Student: The target is the sensor histidine kinase TmoS from an Anaerolineae bacterium: MAKILIIEDADELRDMMTTLVERMGYEVIVAADGLEGVKMAKSDQPDLIILDLMMPVASGDLTLGYIRSTEGMKDIPVVVVSAHPSARAIAEKLEAYCIEKPFGFPELKKLIDRILQPQVEE

The starting design is a 68-residue minibinder: SKAEKIKAAEDTFARQMQALQAVMVRFKEEAYASGKKKPSKKKRKAFRKRYKNIFDSFDKRMAKIRAQ

The two are predicted to dock like this:
């Protein structure tokens, strides 16, 4: 069972996302800010990270930059979620996928499945 | 058909969850603009209530469809 780290500072949204991602068939670990997220990425080695850029402590772009510069976690797939247009540019620069908030949970599921279950081109 | 009812329920649920997500994005923006780290207790409680109602309604609808 693949393990997904969700980095989201809003407790209620983090709880909602946890429930929905678990219903997709994935194990979920969570962090409330970028510092906790990096610590968990290092210790627990998730298969994918969902990262919210809009956080008051350790912005998401700094968190992603640290992940990408650190051995042992630099290659973990990251899906950046954000309501801001610059999120796509940040994701492209730092080799991450991007999905805009508010996103559809079926759209998120399709993206996660594609990243974690690579398929032969048909 | 049963499959059509399931898809309609899932589509409604997905739209409701997406709309609820947008509400929390707005609450976070308001809080952060005012220098706070999280939305007010009243706004967070309203979110939790709406979240529970969306899930409960979906679960009841799915149970009814599957019992047919």
């Amino acid at each position: 069972m693949a393990k997904i780290l969700i980095i989201e500072d809003a407790d209620e949204l983090r709880d909602m996302m946890t429930t929905l991602v678990e219903r997709m068939g994935y194990e979920v670990i969570v962090a409330a800010d970028g510092l906790e997220g990096v610590k968990m990425a290092k210790s627990d080695q998730p298969d994918l990270i969902i990262l919210d850029l809009m956080m008051p402590v350790a912005s998401g772009d700094l968190t992603l930059g640290y992940i990408r510069s650190t051995e042992g976690m630099k290659d973990i797939p990251v899906v950046v979620v954000s309501a801001h247009p610059s999120a796509r540019a940040i994701a492209e620069k730092l080799e991450a996928y991007c999905i805009e908030k508010p996103f559809g949970f079926p759209e998120l599921k399709k993206l996660i499945d594609r990243i974690l279950q690579p398929q032969v081109e048909e | 058909s049963k499959a059509e009812k399931i898809k309609a329920a899932e589509d409604t649920f997905a739209r409701q969850m997406q709309a609820l997500q947008a509400v929390m994005v707005r609450f976070k923006e308001e809080a952060y603009a005012s220098g706070k780290k999280k939305p007010s207790k009243k706004k967070r409680k309203a979110f939790r209530k709406r979240y529970k109602n969306i899930f409960d309604s979906f679960d009841k609808r799915m149970a009814k469809i599957r019992a047919q």

Where do they meet?

Tutor: Every structure and outcome here comes from prediction, and none from experiment. The binder lays two helices across a nonpolar patch formed by the target's L13, M16 and L20 and its neighboring stretch from P102 to P106. Charged target residues line the rim, including E8, D9, E12, D15, R23 and K101. Each variant is made from, and compared with, the best design so far, called the working design.

Student: What does Q18Y do in the binder's first helix?

Tutor: The ranking hardly moves, so Q18 stays. Glutamine hydrogen-bonds to the backbone of target P102 and lies against P102, F103 and G104. Tyrosine keeps only the packing with P102 and F103, where its ring may make up for the lost bond.

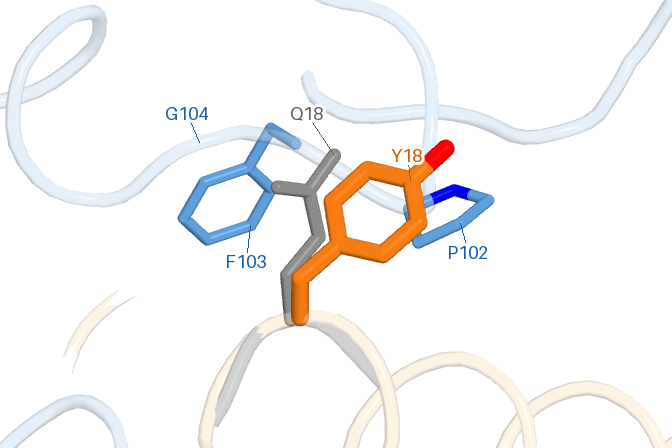
Q18Y is shown with the old side chain in gray, the new one in orange, and target P102, F103 and G104 in blue. Each close-up shows one of several predicted models, with close polar atoms joined by dashes; the discussion ignores those that don't recur across predictions.

Student: And Q21R, a turn along?

Tutor: That variant ranks lower and is dropped. Q21 hydrogen-bonds to the backbone of target F103. Arginine touches target L13 and F103 but loses that bond, and binder Q18 and A22 lose links to target P102. The longer, charged side chain probably fits poorly against this loop.

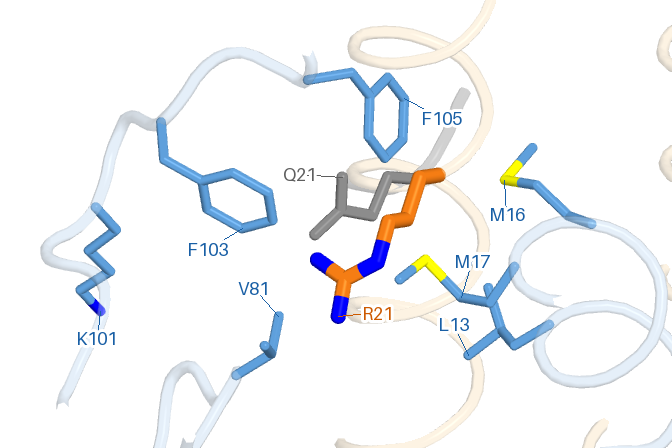
Q21R is shown among target residues including L13, M16, K101 and F103.

Student: What about R66N in the second helix?

Tutor: It ranks about the same and is not kept. Neither side chain makes steady contact with the target.

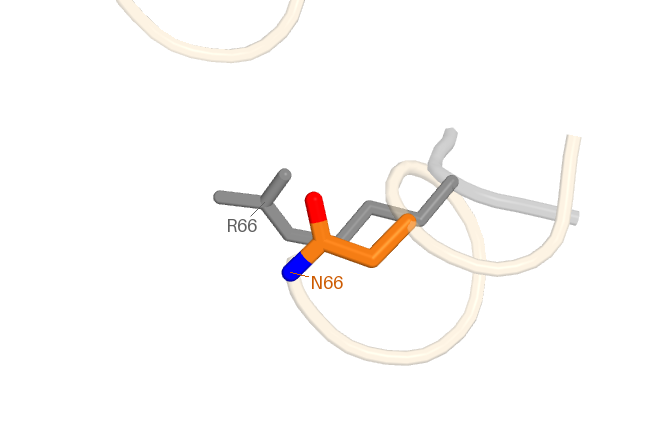
R66N is shown with no target residue near enough to draw.

Student: How do L20R and F55V fare together?

Tutor: They come out level with the working design, which stands. Binder position 20 only grazes target M16 either way. F55 rests against target T19, L20 and R23, whereas valine just brushes R23. New contacts may compensate, as binder M17 reaches target L20 and binder K38 pairs with target D11.

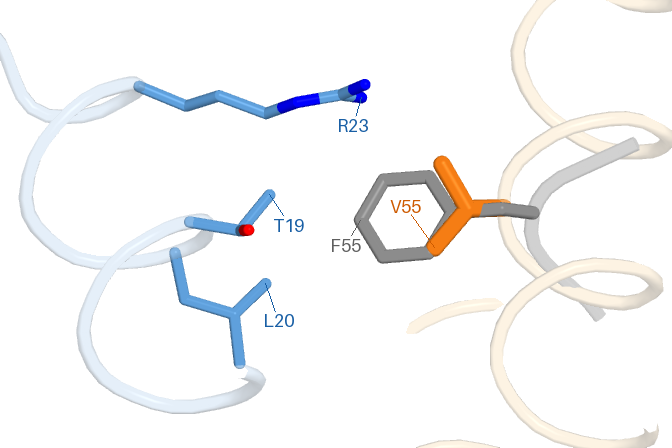
F55V is shown beside target T19, L20 and R23.

Student: What happens with Y32N and R44N?

Tutor: The calculation disfavors the pair, so neither is kept. Y32 hydrogen-bonds to target D9 and lies against target M54 and P56, and asparagine holds none of these. N44 still touches target E12 but lacks the charge for arginine's salt bridge. Either loss could matter, despite a new bridge from binder R48 to target D15.

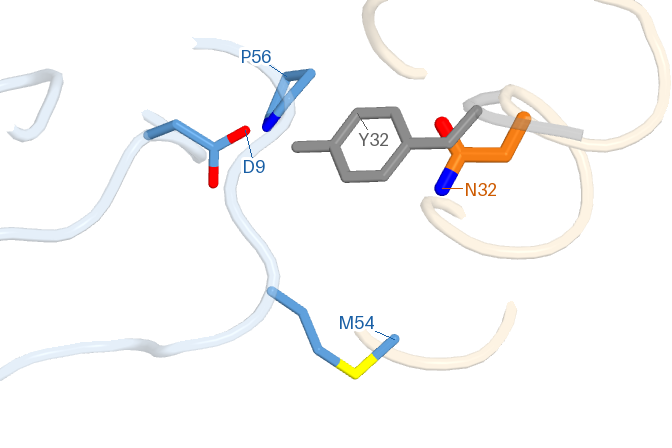
Y32N is shown with target D9, M54 and P56.

Student: And M17L with M24K?

Tutor: This variant ranks far lower and is discarded. Binder M17 sits against target M16 and F105, and binder M24 against target A10 and L13. The edited binder cannot be placed reliably, so there are no new contacts to read. Burying lysine's charge beside L13 is a plausible cost, but the edits are not tested apart.

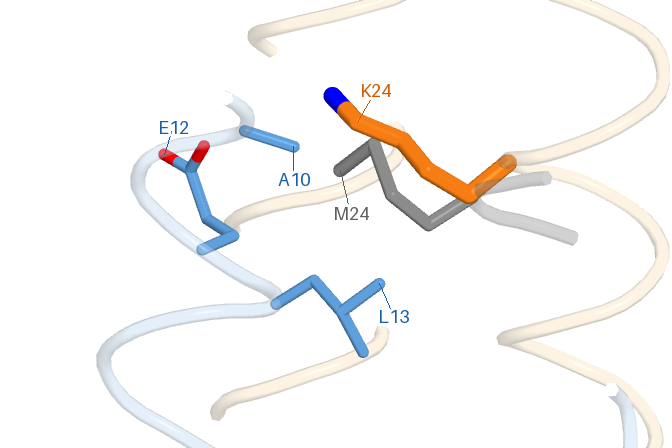
M24K is shown near target A10, E12 and L13.

Student: What does F55L do alone?

Tutor: It is predicted to stabilize the complex and enters the working design. Phenylalanine covers target T19, L20 and R23, while leucine only skims T19 and R23. Binder M17 also loses target F105, and binder M24 loses target A10. These thinner contacts do not explain the gain.

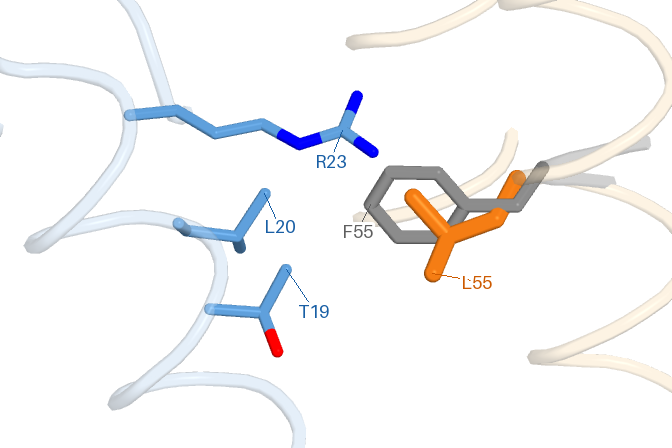
F55L is shown facing target T19, L20 and R23.

Student: How about A22W in the first helix?

Tutor: It ranks lower, so alanine stays. Both residues touch target P102, and tryptophan finds no additional partner for its bulk. This spot beside the loop may suit a small side chain, though the contacts alone do not establish why.

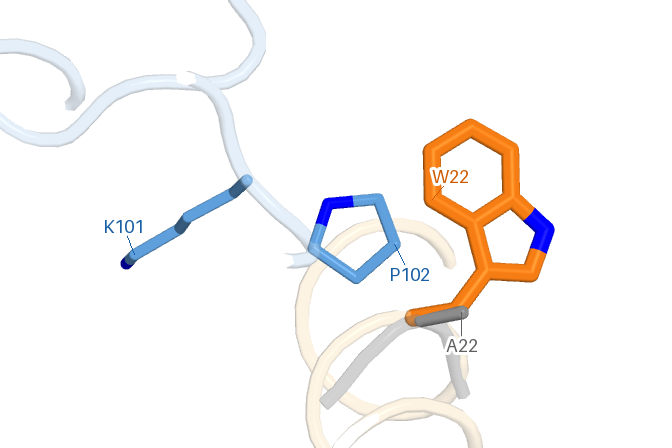
A22W is shown next to target K101 and P102.

Student: What comes of Q21I plus R44Y?

Tutor: The pair is strongly disfavored by the calculation and is set aside. No dependable arrangement of the complex emerges. Isoleucine's side chain cannot make Q21's hydrogen bond to the backbone of target F103, and tyrosine cannot make R44's salt bridge to target E12. Either or both could be responsible.

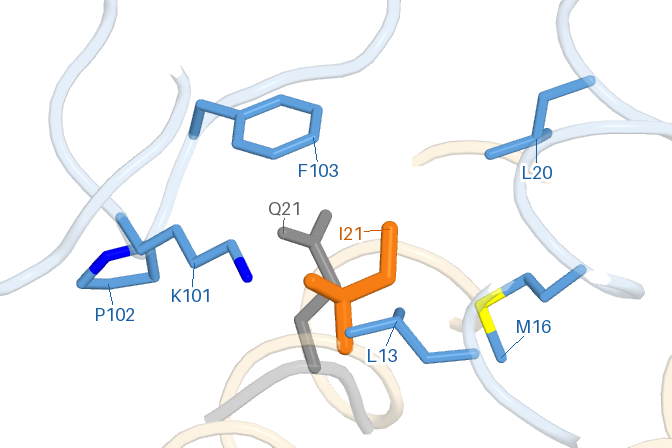
Q21I is shown among target residues including L13, M16, P102 and F103.

Student: Suppose Q18Y is combined with M24F and R48Y?

Tutor: That variant ranks higher, and all three edits carry forward. Y18 again gives up the bond to target P102, and F24 takes over methionine's contacts with target E12 and L13. Y48 trades a salt bridge to target E12 for a hydrogen bond to target D15, while lying against both. Nearby, binder F47 shifts from target L13 to M16, and binder R44 loses its bridge to target E12. Since Q18Y alone is neutral earlier, the rings at 24 and 48 are likelier contributors, but neither is isolated.

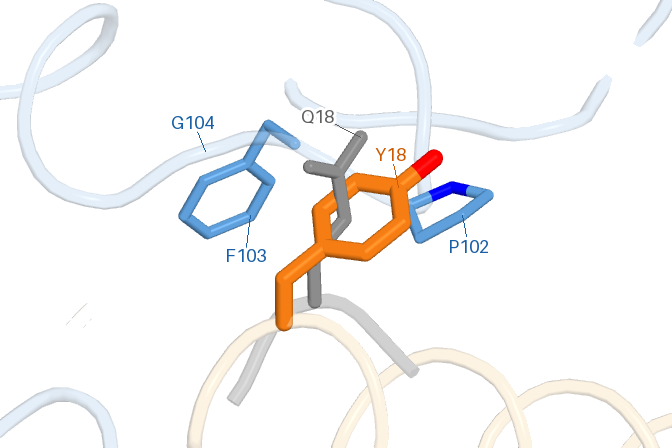
Q18Y is shown against target P102, F103 and G104.

Student: From there, what about Y18W and A22H?

Tutor: Together they are predicted to destabilize the complex, and both are left out. W18 keeps contact with target P102 and F103 and even restores the backbone bond to P102, while H22 touches P102 as alanine does. The contacts leave the drop unexplained, although crowding at position 22 would agree with A22W.

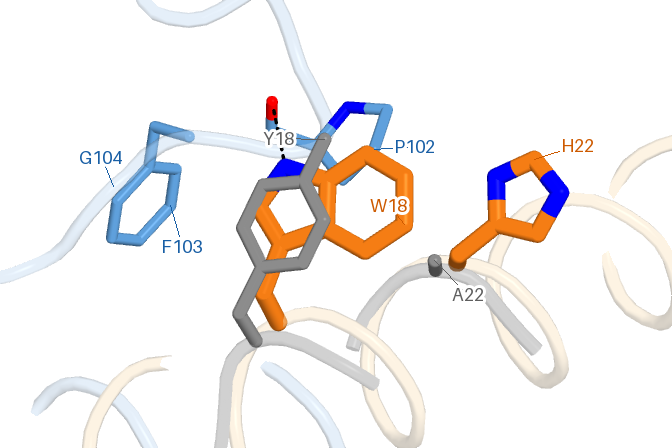
Y18W and A22H are shown alongside target P102, F103 and G104.

Student: And V25L with Y51L, one on each helix?

Tutor: The calculation favors this variant, which becomes the working design. V25 scarcely reaches target L13 and K101, whereas the longer leucine settles against K101 and P102. L51 keeps tyrosine's contact with target M16 but gives up hydrogen bonds to target T19 and the D15 backbone. Binder M17 gains target L20, and binder L55 gains target R23. Better nonpolar fit may outweigh the polar losses, which include binder K28's salt bridges to target E8 and D9, but the credit belongs to the pair.

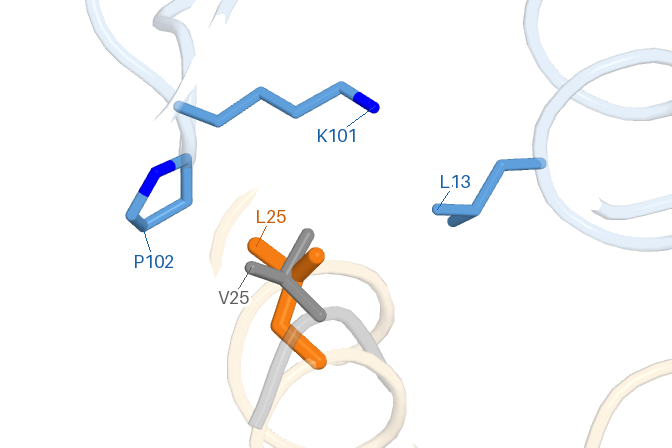
V25L is shown with target L13, K101 and P102.

Student: What if M17I accompanies the reversal Y18Q?

Tutor: The ranking is essentially unchanged, so M17 and Y18 remain. Isoleucine holds target L20 but loses target M16. Q18 recovers its bond to target P102, and binder K28 its bridges to target E8 and D9. The result fits the earlier hint that glutamine and tyrosine serve similarly at 18.

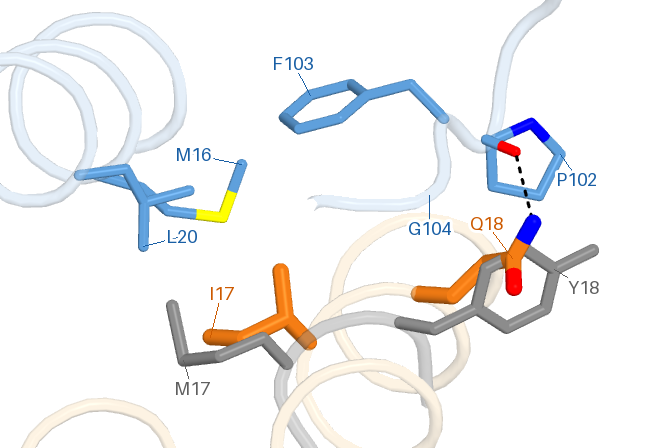
Y18Q and M17I are shown with target M16, L20, P102, F103 and G104.

Student: How do F27L, S34A and N53E compare?

Tutor: They make no appreciable difference and are not adopted. None of these positions steadily touches the target, before or after. Binder R44 regains its salt bridge to target E12 without lifting the ranking.

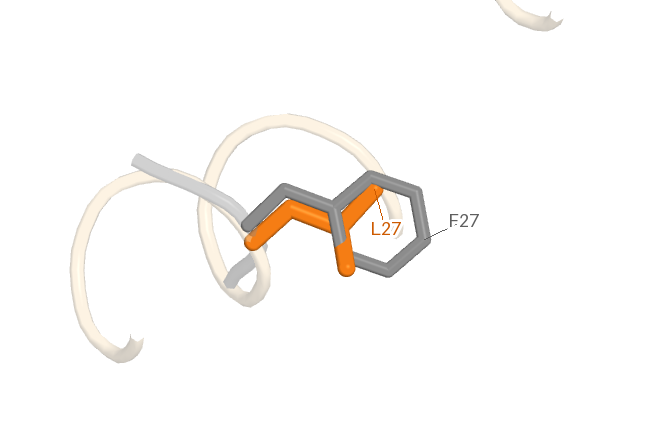
F27L is shown with no target residue within drawing range.

Student: What about F47E and D59Y in the second helix?

Tutor: They are predicted to destabilize the complex greatly, so the working design stands. F47 nestles against target E12, L13 and M16, and D59 forms a salt bridge with target R23. The variant's placement is too uncertain to give contacts. Glutamate would bring negative charge to a nonpolar patch beside E12, and tyrosine would remove the charge pairing with R23, so both are suspects.

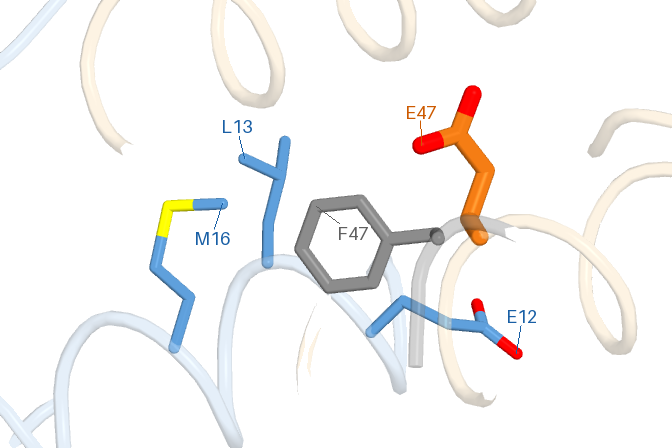
F47E is shown by target E12, L13 and M16.

Student: What does R44Y do by itself?

Tutor: It ranks far lower, and arginine stays. Both side chains touch target E12, and binder K28 even gains salt bridges to target E8, D9 and D52, so the contacts do not account for the fall. Positive charge near E12 may help even without a steady bridge. That would fit both earlier variants that replace R44, and it means Q21I need not be the cause of its pair's drop.

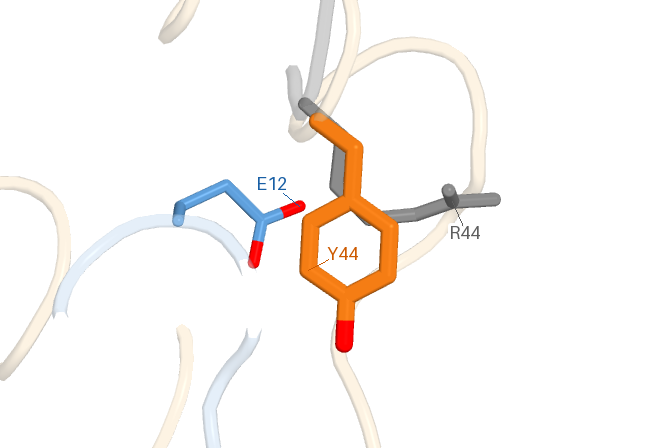
R44Y is shown beside target E12.

Student: And T12K in the binder's first helix?

Tutor: The calculation has no real preference, and threonine is retained. Neither residue has a lasting partner on the target.

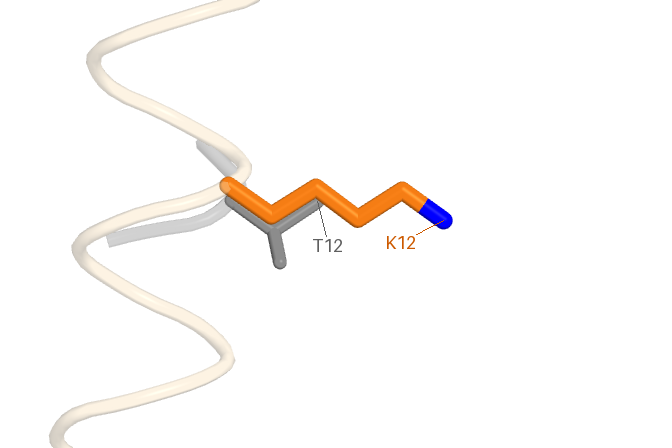
T12K is shown without any target residue close enough to include.

Student: Does the charge reversal E29K matter?

Tutor: It leaves the ranking about where it is, so E29 stays. This position touches target M54 in the starting design, but in the working design neither glutamate nor lysine engages the target steadily.

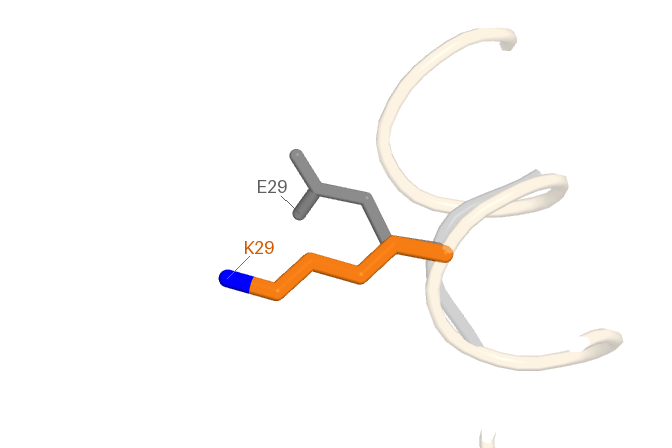
E29K is shown with the target too distant to draw.

Student: What about M17I, G35A and L55F together?

Tutor: The variant roughly ties with the working design and is not taken up. I17 again keeps target L20 and loses target M16, position 35 in the binder's loop makes no steady contact, and F55 regains target L20. Leucine's earlier advantage at 55 may depend on its surroundings, or the other edits may mask it here.

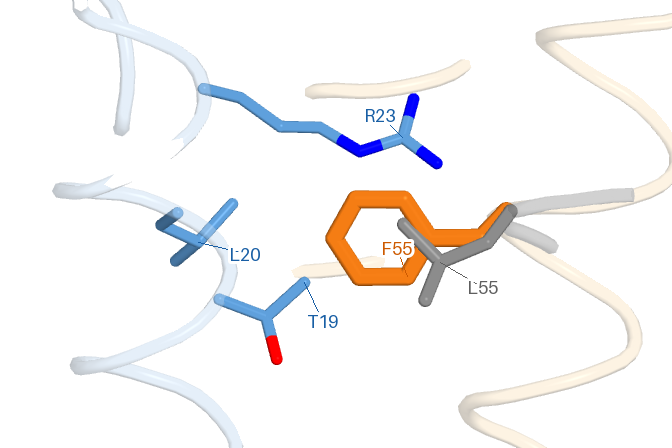
L55F is shown opposite target T19, L20 and R23.

Student: Which design is best overall?

Tutor: The one carrying Q18Y, M24F, V25L, R48Y, Y51L and F55L. It ranks far higher than the start, and its interface is predicted with confidence. Its sequence is: SKAEKIKAAEDTFARQMYALQAVFLRFKEEAYASGKKKPSKKKRKAFYKRLKNILDSFDKRMAKIRAQ

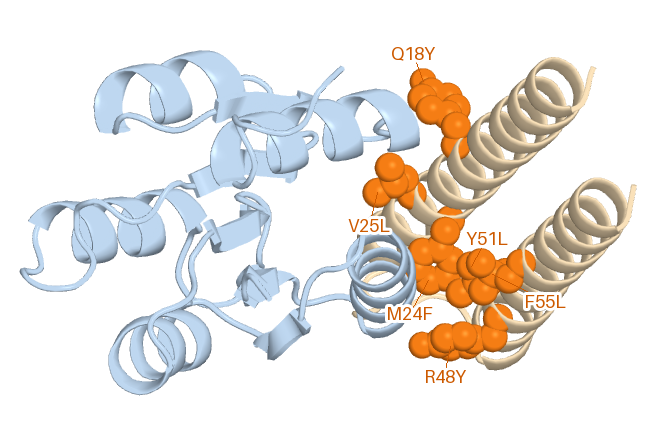
The whole final complex is shown with the target in pale blue, the binder in pale orange, and side chains that differ from the start as orange spheres.

Student: So what does this target want from a binder?

Tutor: The predictions favor a nonpolar center, with binder M17, F24, F47 and L51 covering the target's L13, M16 and L20, and binder F13 and A14 extending to target F105 and P106. Along the target's K101 to F103 loop, they favor tyrosine or glutamine at binder position 18, glutamine at 21 with its backbone hydrogen bond, a small residue at 22 and leucine at 25. At the rim, they favor arginine at 44 beside target E12, with binder Y48 hydrogen-bonding to target D15, and binder L55 and D59 meeting target R23. Support for F24, Y48, L25 and L51 comes only from combined edits, as does the case for keeping F47 and D59.

Edits away from the interface change little, and extra salt bridges from binder K28 do not reliably raise the ranking. The predictions argue most directly against tyrosine at 44, arginine at 21 and bulk at 22, and, less certainly, against charged side chains at 24 or 47, where the binder meets the nonpolar patch.